Interviewer: What surface does this binder cover?

Designer: It lies across several strands and neighbouring loops of a CS domain-containing protein from Plakobranchidae. The surface includes a hydrophobic patch, exposed backbone and scattered charged side chains. All structures and binding outcomes here are computational estimates, and none has been measured.

Interviewer: The target sequence is: MTDKSGYKVLKRYLEASVPKSSLNQKVVTIELCCDKLEPSENRFLPKNGTCDVKFFPDCQSLQVDLVLKDREEMTKTKYTYKVRQLPGRIVPQNCTWTVLEGKILIKLCKEEENEDWTLAVSERGVDQVGSDESS

The starting design, a 71-residue minibinder, is: QSEEEIIRAMLEQMKENFAEALKRDPENAEKLLDIFLERLDKLAAKQGMQEYARLYNEYKEKMFDLFDEAQ

Backbone model:
Amino acid sequence: MTDKSGYKVLKRYLEASVPKSSLNQKVVTIELCCDKLEPSENRFLPKNGTCDVKFFPDCQSLQVDLVLKDREEMTKTKYTYKVRQLPGRIVPQNCTWTVLEGKILIKLCKEEENEDWTLAVSERGVDQVGSDESS
Amino acid sequence: QSEEEIIRAMLEQMKENFAEALKRDPENAEKLLDIFLERLDKLAAKQGMQEYARLYNEYKEKMFDLFDEAQ
């Protein structure tokens, strides 16, 4: 598929990796790996695209929409990561993200800071509802 | 005037300056894009407002569109 600017449009999903040591901490970290990602100086926007991170008001879900443009290859890759239900509730206004070289770090502030997500994640993964096939 | 409206006005002016720079110096369009994207990113860093990330993303896309149209 090619957009009106001549970019070949690709759609992909981001795969999550969660440092196990964060699962029993007040702040849980989710790493979303993306080899082509370059950070900007502000470190919440990618240098070579856009990044929209939503922590939803239900305090249980989030979505990441990342778009990277490659001007040499004339490709635009749209990445999606979605969690419909986390193991526990979060405080959206205290959650943040950081764009780093090759990855996005999502920092989730637990509503119940002493809650341990280790077992839930080991049994069901980050998303307690299962994988999301939608784009 | 809300904080969002103030930031949008600054971004709109930055976009218009980029468009003018492209008209005046089209053979340096890639360098101009890099300069103006860096200016936008520095503005976002100075404001420190992740909650307005959607607005910054909107204007980055507008700058990409202007660059693509100038090619």
């Amino acid at each position: 598929m090619t957009d009106k600017s001549g970019y070949k449009v690709l759609k992909r999903y981001l795969e999550a990796s969660v440092p196990k040591s964060s699962l029993n901490q007040k702040v849980v970290t989710i790493e979303l790996c993306c080899d082509k990602l370059e950070p900007s100086e502000n470190r919440f926007l990618p240098k070579n695209g856009t990044c929209d991170v939503k922590f939803f008001p239900d305090c249980q879900s989030l979505q990441v929409d990342l778009v990277l443009k490659d001007r040499e290859e004339m490709t635009k890759t749209k990445y999606t990561y979605k969690v419909r239900q986390l193991p526990g509730r979060i405080v959206p206004q205290n959650c943040t993200w950081t764009v780093l070289e090759g990855k996005i770090l999502i920092k989730l502030c637990k509503e119940e800071e002493n809650e341990d997500w280790t077992l839930a994640v080991s049994e069901r993964g980050v998303d307690q509802v299962g994988s999301d096939e939608s784009s | 005037q809300s904080e969002e409206e103030i930031i949008r006005a600054m971004l709109e002016q930055m976009k218009e300056n980029f468009a003018e720079a492209l008209k005046r110096d089209p053979e340096n369009a890639e360098k101009l894009l890099d300069i103006f994207l860096e200016r936008l990113d520095k503005l976002a860093a100075k404001q420190g407002m992740q909650e307005y990330a959607r607005l910054y993303n909107e204007y980055k896309e507008k700058m990409f569109d202007l660059f693509d149209e100038a090619q």

How do they meet?

Designer: Binder helix 2 runs past target S40, E41, N42 and R71. The following loop and helix 3 cover the target's hydrophobic F44, L45 and W97, then continue over T50 toward K69 and S5. Each step mutates the working design, meaning the best so far.

Interviewer: The first step is L40Q in helix 2, where the leucine only grazes target L45. What happens?

Designer: Predicted binding is reduced, and the variant has no reliable placement on the target. So slight a contact hardly explains that, though the leucine may support the binder's own fold.

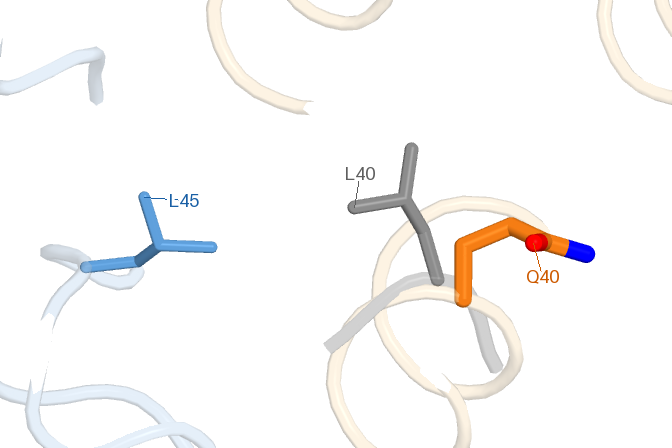
Binder mutation L40Q beside target L45, with the old side chain gray, the new one orange and the target blue. Throughout, dashed lines are the polar contacts of just the one model drawn; the discussion ignores those that don't recur across predictions.

Interviewer: In helix 3, K60 hydrogen-bonds to the backbone of target P46 and G49. What about K60S?

Designer: It is predicted to impair binding. The new contacts are uncertain, but serine may simply be too short to reach the target from here.

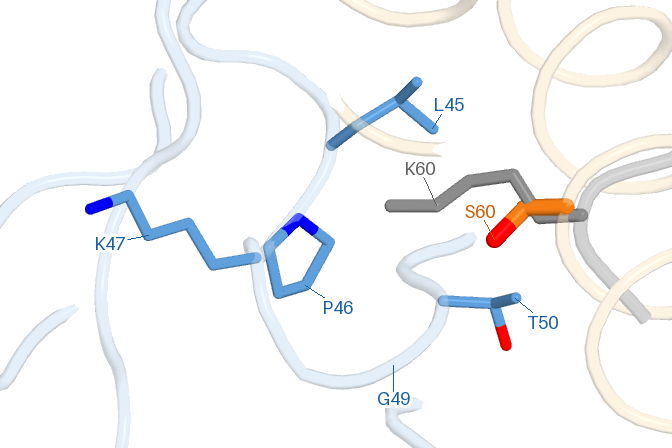
Binder K60S with target L45, P46, K47, G49 and T50.

Interviewer: N57, also in helix 3, rests on target T50 and hydrogen-bonds to the backbone of C51. How does N57M fare?

Designer: Predicted binding is reduced, with no dependable pose. Methionine lacks the amide that pairs with the target strand's backbone, which is a likely cause.

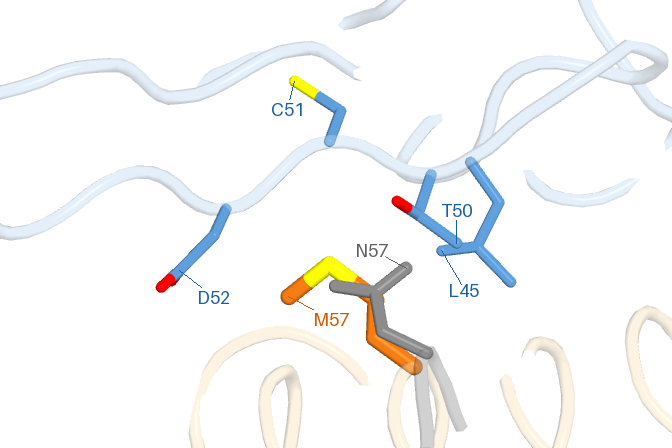
Binder N57M with target L45, T50, C51 and D52.

Interviewer: Back to K60 and its bonds to the target backbone. What does K60Y do?

Designer: Tyrosine is also predicted to impair binding. Its position is unresolved, so I can only infer that a long, rigid ring fits poorly beside this target loop.

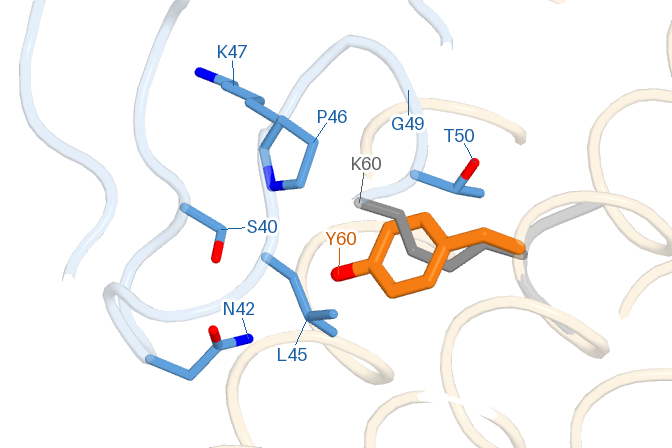
Binder K60Y laid onto the earlier design's pose, with target residues including P46, G49 and T50.

Interviewer: Further along helix 3, F64 lies against target G49 and K69. And F64V?

Designer: Predicted binding is reduced, and the complex is uncertain. Glycine leaves backbone exposed and lysine offers a long hydrocarbon stem, so a broad ring probably covers them better than a short, branched valine.

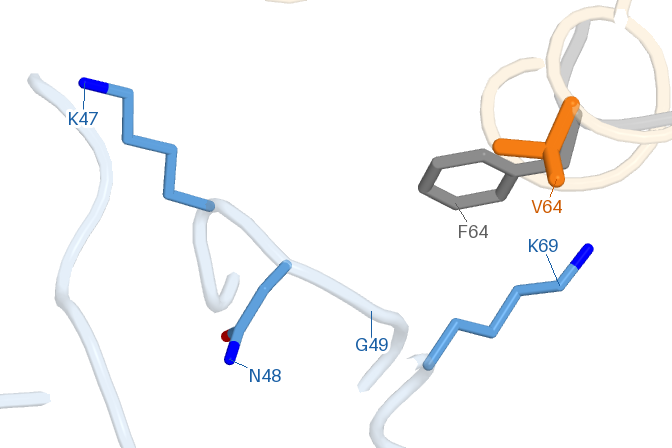
Binder F64V laid onto the earlier design's pose, with target K47, N48, G49 and K69.

Interviewer: Next come E30K, Q50N and A53G together. E30 in helix 2 brushes target R71. Q50 in the loop and A53 in helix 3 both touch target F44 and W97, and Q50 also hydrogen-bonds to the W97 backbone.

Designer: The combination is predicted to impair binding and yields no trustworthy pose. Lysine could repel the arginine, asparagine could fall short of the backbone, and glycine could loosen the helix. Their effects cannot be separated.

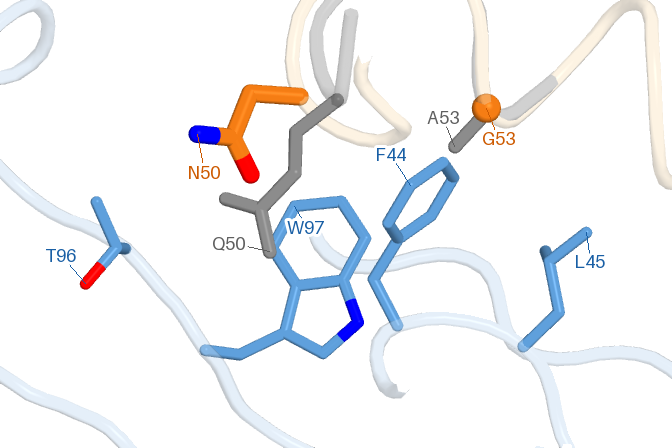
Binder Q50N and A53G laid onto the earlier design's pose, with target F44, L45, T96 and W97.

Interviewer: What if F64L replaces the ring that sits on target G49 and K69?

Designer: Predicted binding is reduced here too, with the contacts unclear. Leucine is larger than valine and still greasy, which suggests that hydrophobicity alone is not enough at this position.

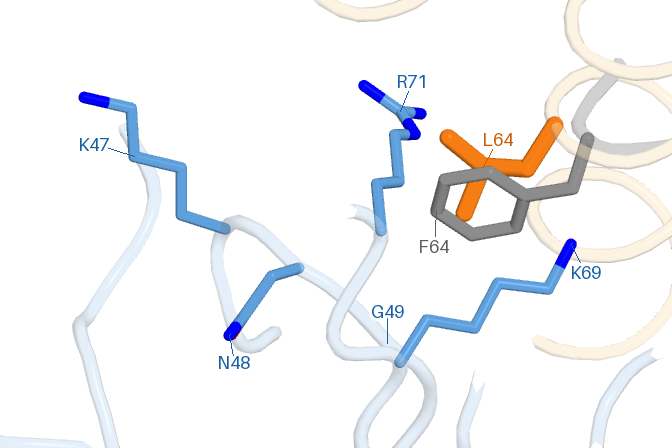
Binder F64L with target K47, N48, G49, K69 and R71.

Interviewer: Y56 in helix 3 nestles against target F44 and L45. How about Y56M?

Designer: Predicted binding is about unchanged, although the pose is doubtful. Methionine may be a passable substitute on a hydrophobic patch. The starting sequence remains the working design.

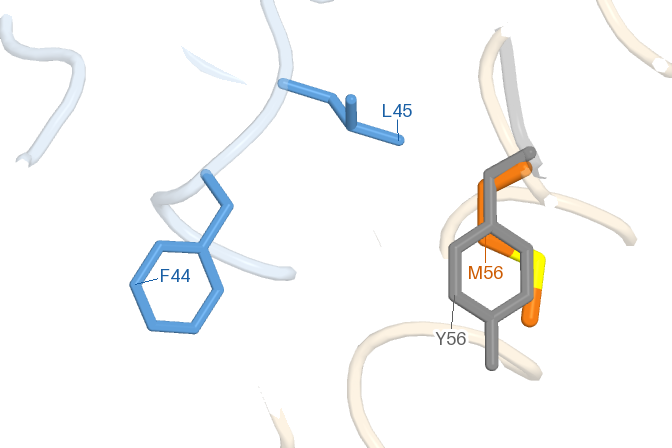
Binder Y56M with target F44 and L45.

Interviewer: And Y56F, at that same contact with target F44 and L45?

Designer: Predicted binding is greatly improved, and Y56F enters the working design. The ring still meets both residues. Elsewhere, binder Q50 gains a hydrogen bond to target T96, while binder K42 loses contact with target E41. Removing the hydroxyl probably avoids burying a polar group in a greasy patch, while preserving the ring shape that methionine lacks.

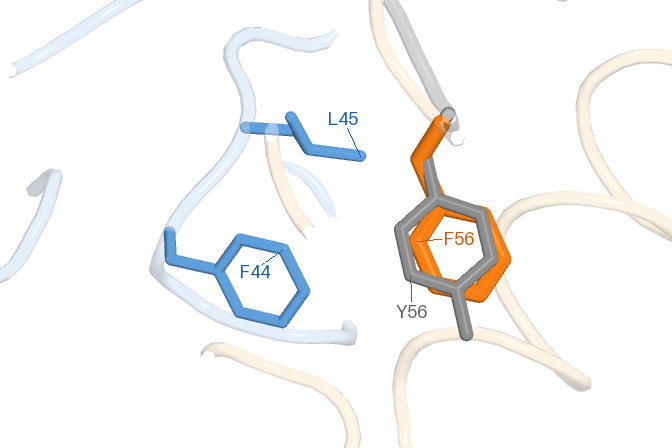
Binder Y56F with target F44 and L45.

Interviewer: The next step is F64W, again at the position over target G49 and K69. What follows?

Designer: It is predicted to improve binding and is carried forward. Tryptophan keeps those contacts and adds target N48 and T50. Alongside valine and leucine, this suggests a preference for a broad aromatic face. Other contacts shift too: binder A45 meets target E41, and binder F56 slips off target F44.

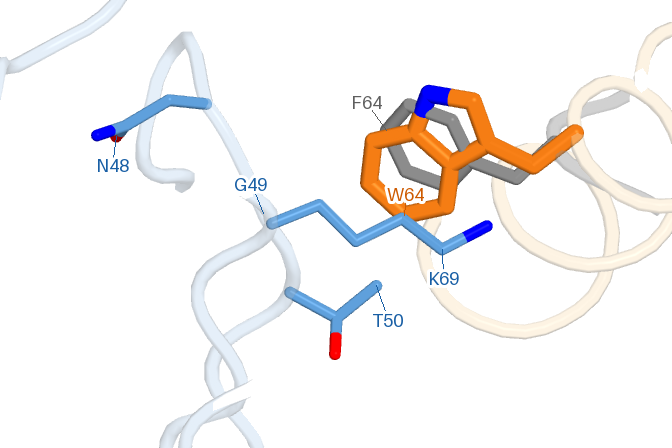
Binder F64W with target N48, G49, T50 and K69.

Interviewer: Now Q50I, A53V and R54H together. Q50 and A53 touch target F44 and W97, Q50 hydrogen-bonds to T96 and the W97 backbone, and R54 in helix 3 forms a salt bridge with target D52.

Designer: Predicted binding is sharply reduced, and no credible arrangement emerges. Isoleucine cannot make those hydrogen bonds, valine may crowd the aromatic rings, and a mostly neutral histidine would weaken the charge pairing. Any of these could contribute.

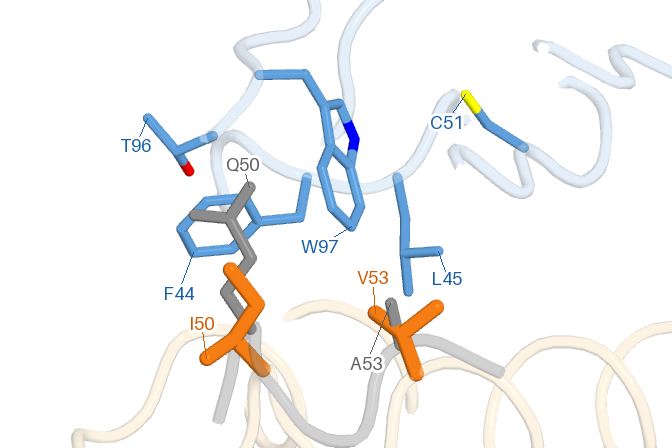
Binder Q50I and A53V with target F44, L45, C51, T96 and W97.

Interviewer: Near the end of helix 3, D68 touches target S5 and forms a salt bridge with K69. What does D68E do?

Designer: Predicted binding is improved, so the working design takes it. Glutamate touches target S5 and Y7, hydrogen-bonds to S5 and pairs with K76, while binder E61 now pairs with target K69. Binder E30 gains a backbone hydrogen bond to target R71, though W64 leaves target N48 and G49. The extra reach seems to permit a better arrangement of charges, despite bringing the acid near target D3.

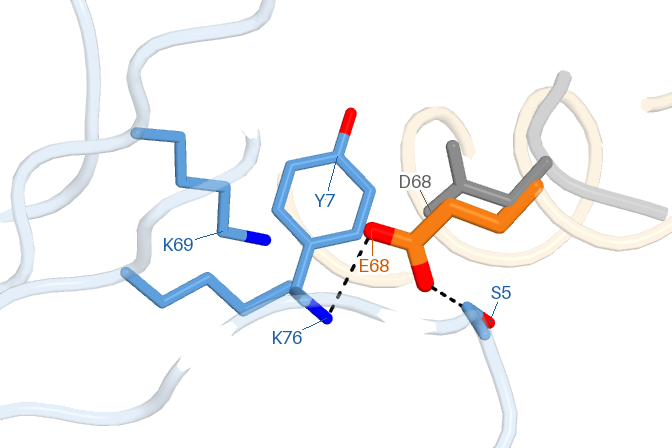
Binder D68E with target S5, Y7, K69 and K76.

Interviewer: A45 in helix 2 sits against target E41 and N42. What comes of A45S?

Designer: Predicted binding is essentially unchanged, so the working design stays as it is. Serine keeps both contacts and adds a hydrogen bond to E41, which may only repay the cost of displacing water.

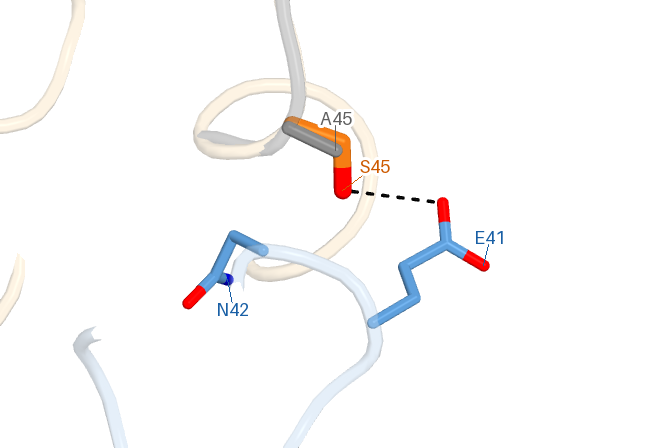
Binder A45S with target E41 and N42.

Interviewer: And E30N, where the glutamate's backbone hydrogen-bonds to target R71?

Designer: That leaves predicted binding much the same, and the working design keeps E30. Asparagine retains the backbone bond and adds another hydrogen bond to R71, perhaps offsetting the loss of a negative charge near that arginine.

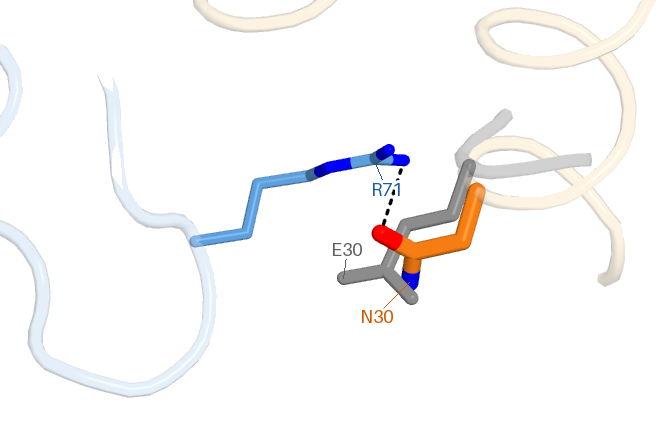
Binder E30N with target R71.

Interviewer: What about E30S, W64H and E68D together? E30 has that bond to target R71, and W64 now lies against target Y7, K69 and R71. E68 engages target S5, Y7 and K76.

Designer: They are predicted to impair binding severely. S30 hydrogen-bonds to R71, but H64 touches only K69. D68 pairs with K69 instead of K76, and binder E61 loses its salt bridge. Binder K60 and E61 also leave target T50. The smaller ring and shorter acid are plausible causes given earlier steps, but neither is isolated here.

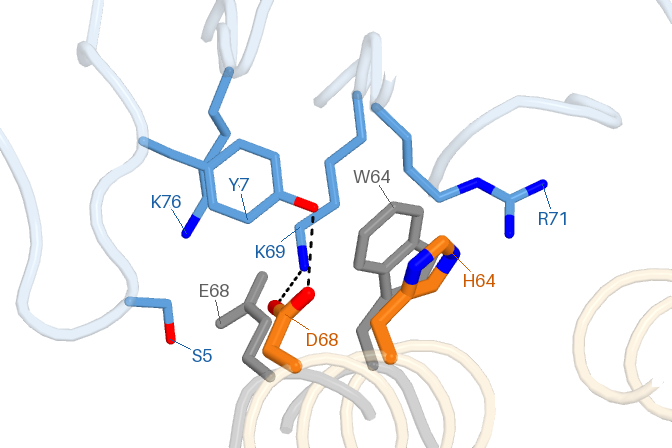
Binder E68D and W64H with target S5, Y7, K69, R71 and K76.

Interviewer: Take E30N, A45S and K60I together. E30 bonds to target R71, and A45 touches target E41 and N42. K60 bonds to the backbone of target P46 and G49 and also leans on T50.

Designer: Predicted binding is improved, and all three are kept. N30 retains the backbone bond to R71, S45 hydrogen-bonds to the N42 backbone, and I60 rests on T50 without lysine's hydrogen bonds. Binder D41 gains bonds to the backbone of target E41 and N42, while losing one from its own backbone. Isoleucine may offer compact packing that serine and tyrosine could not, although those were tried in an earlier design. E30N and A45S each changed little alone, but K60I is never tried alone, so the gain belongs to the combination.

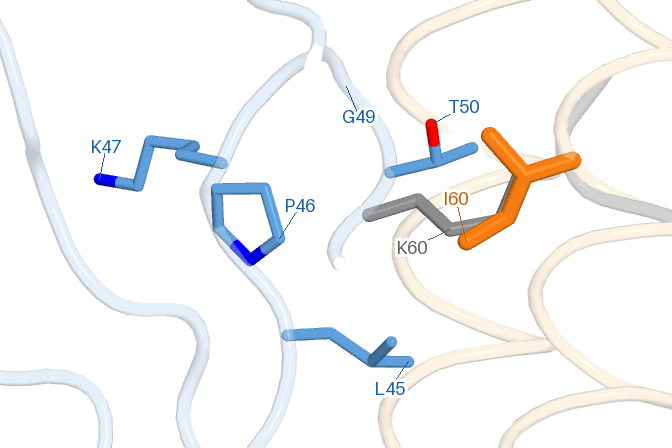
Binder K60I with target L45, P46, K47, G49 and T50.

Interviewer: Which design is best overall?

Designer: That one, carrying E30N, A45S, Y56F, K60I, F64W and D68E. Its predicted binding is greatly improved over the start, and its interface is modelled with confidence.

Its sequence is: QSEEEIIRAMLEQMKENFAEALKRDPENANKLLDIFLERLDKLASKQGMQEYARLFNEYIEKMWDLFEEAQ

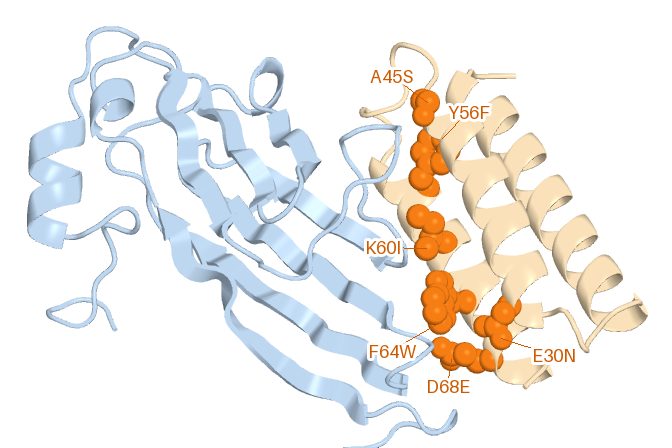
The whole final complex, with the target pale blue, the binder pale orange and side chains that differ from the start as orange spheres.

Interviewer: So what does this target want from a binder?

Designer: The predictions favor two aromatic anchors on helix 3: phenylalanine at 56 against target F44 and L45, and tryptophan at 64 against target Y7, K69 and R71. They also favor glutamate at 68, long enough to reach target K76 while binder E61 pairs with K69.

They support keeping binder Q50 and N57, whose amides bond to target backbone, and the small A53 beside target F44 and W97, though 50 and 53 were only changed in groups. Isoleucine at 60 is favored in company with N30 and S45. On helix 2, D34 and D41 supply modelled polar contacts to target R71 and N42.

The predictions disfavor valine or leucine at 64, serine or tyrosine at 60, methionine at 57 and glutamine at 40. An added hydrogen bond at 30 or 45 earns little by itself.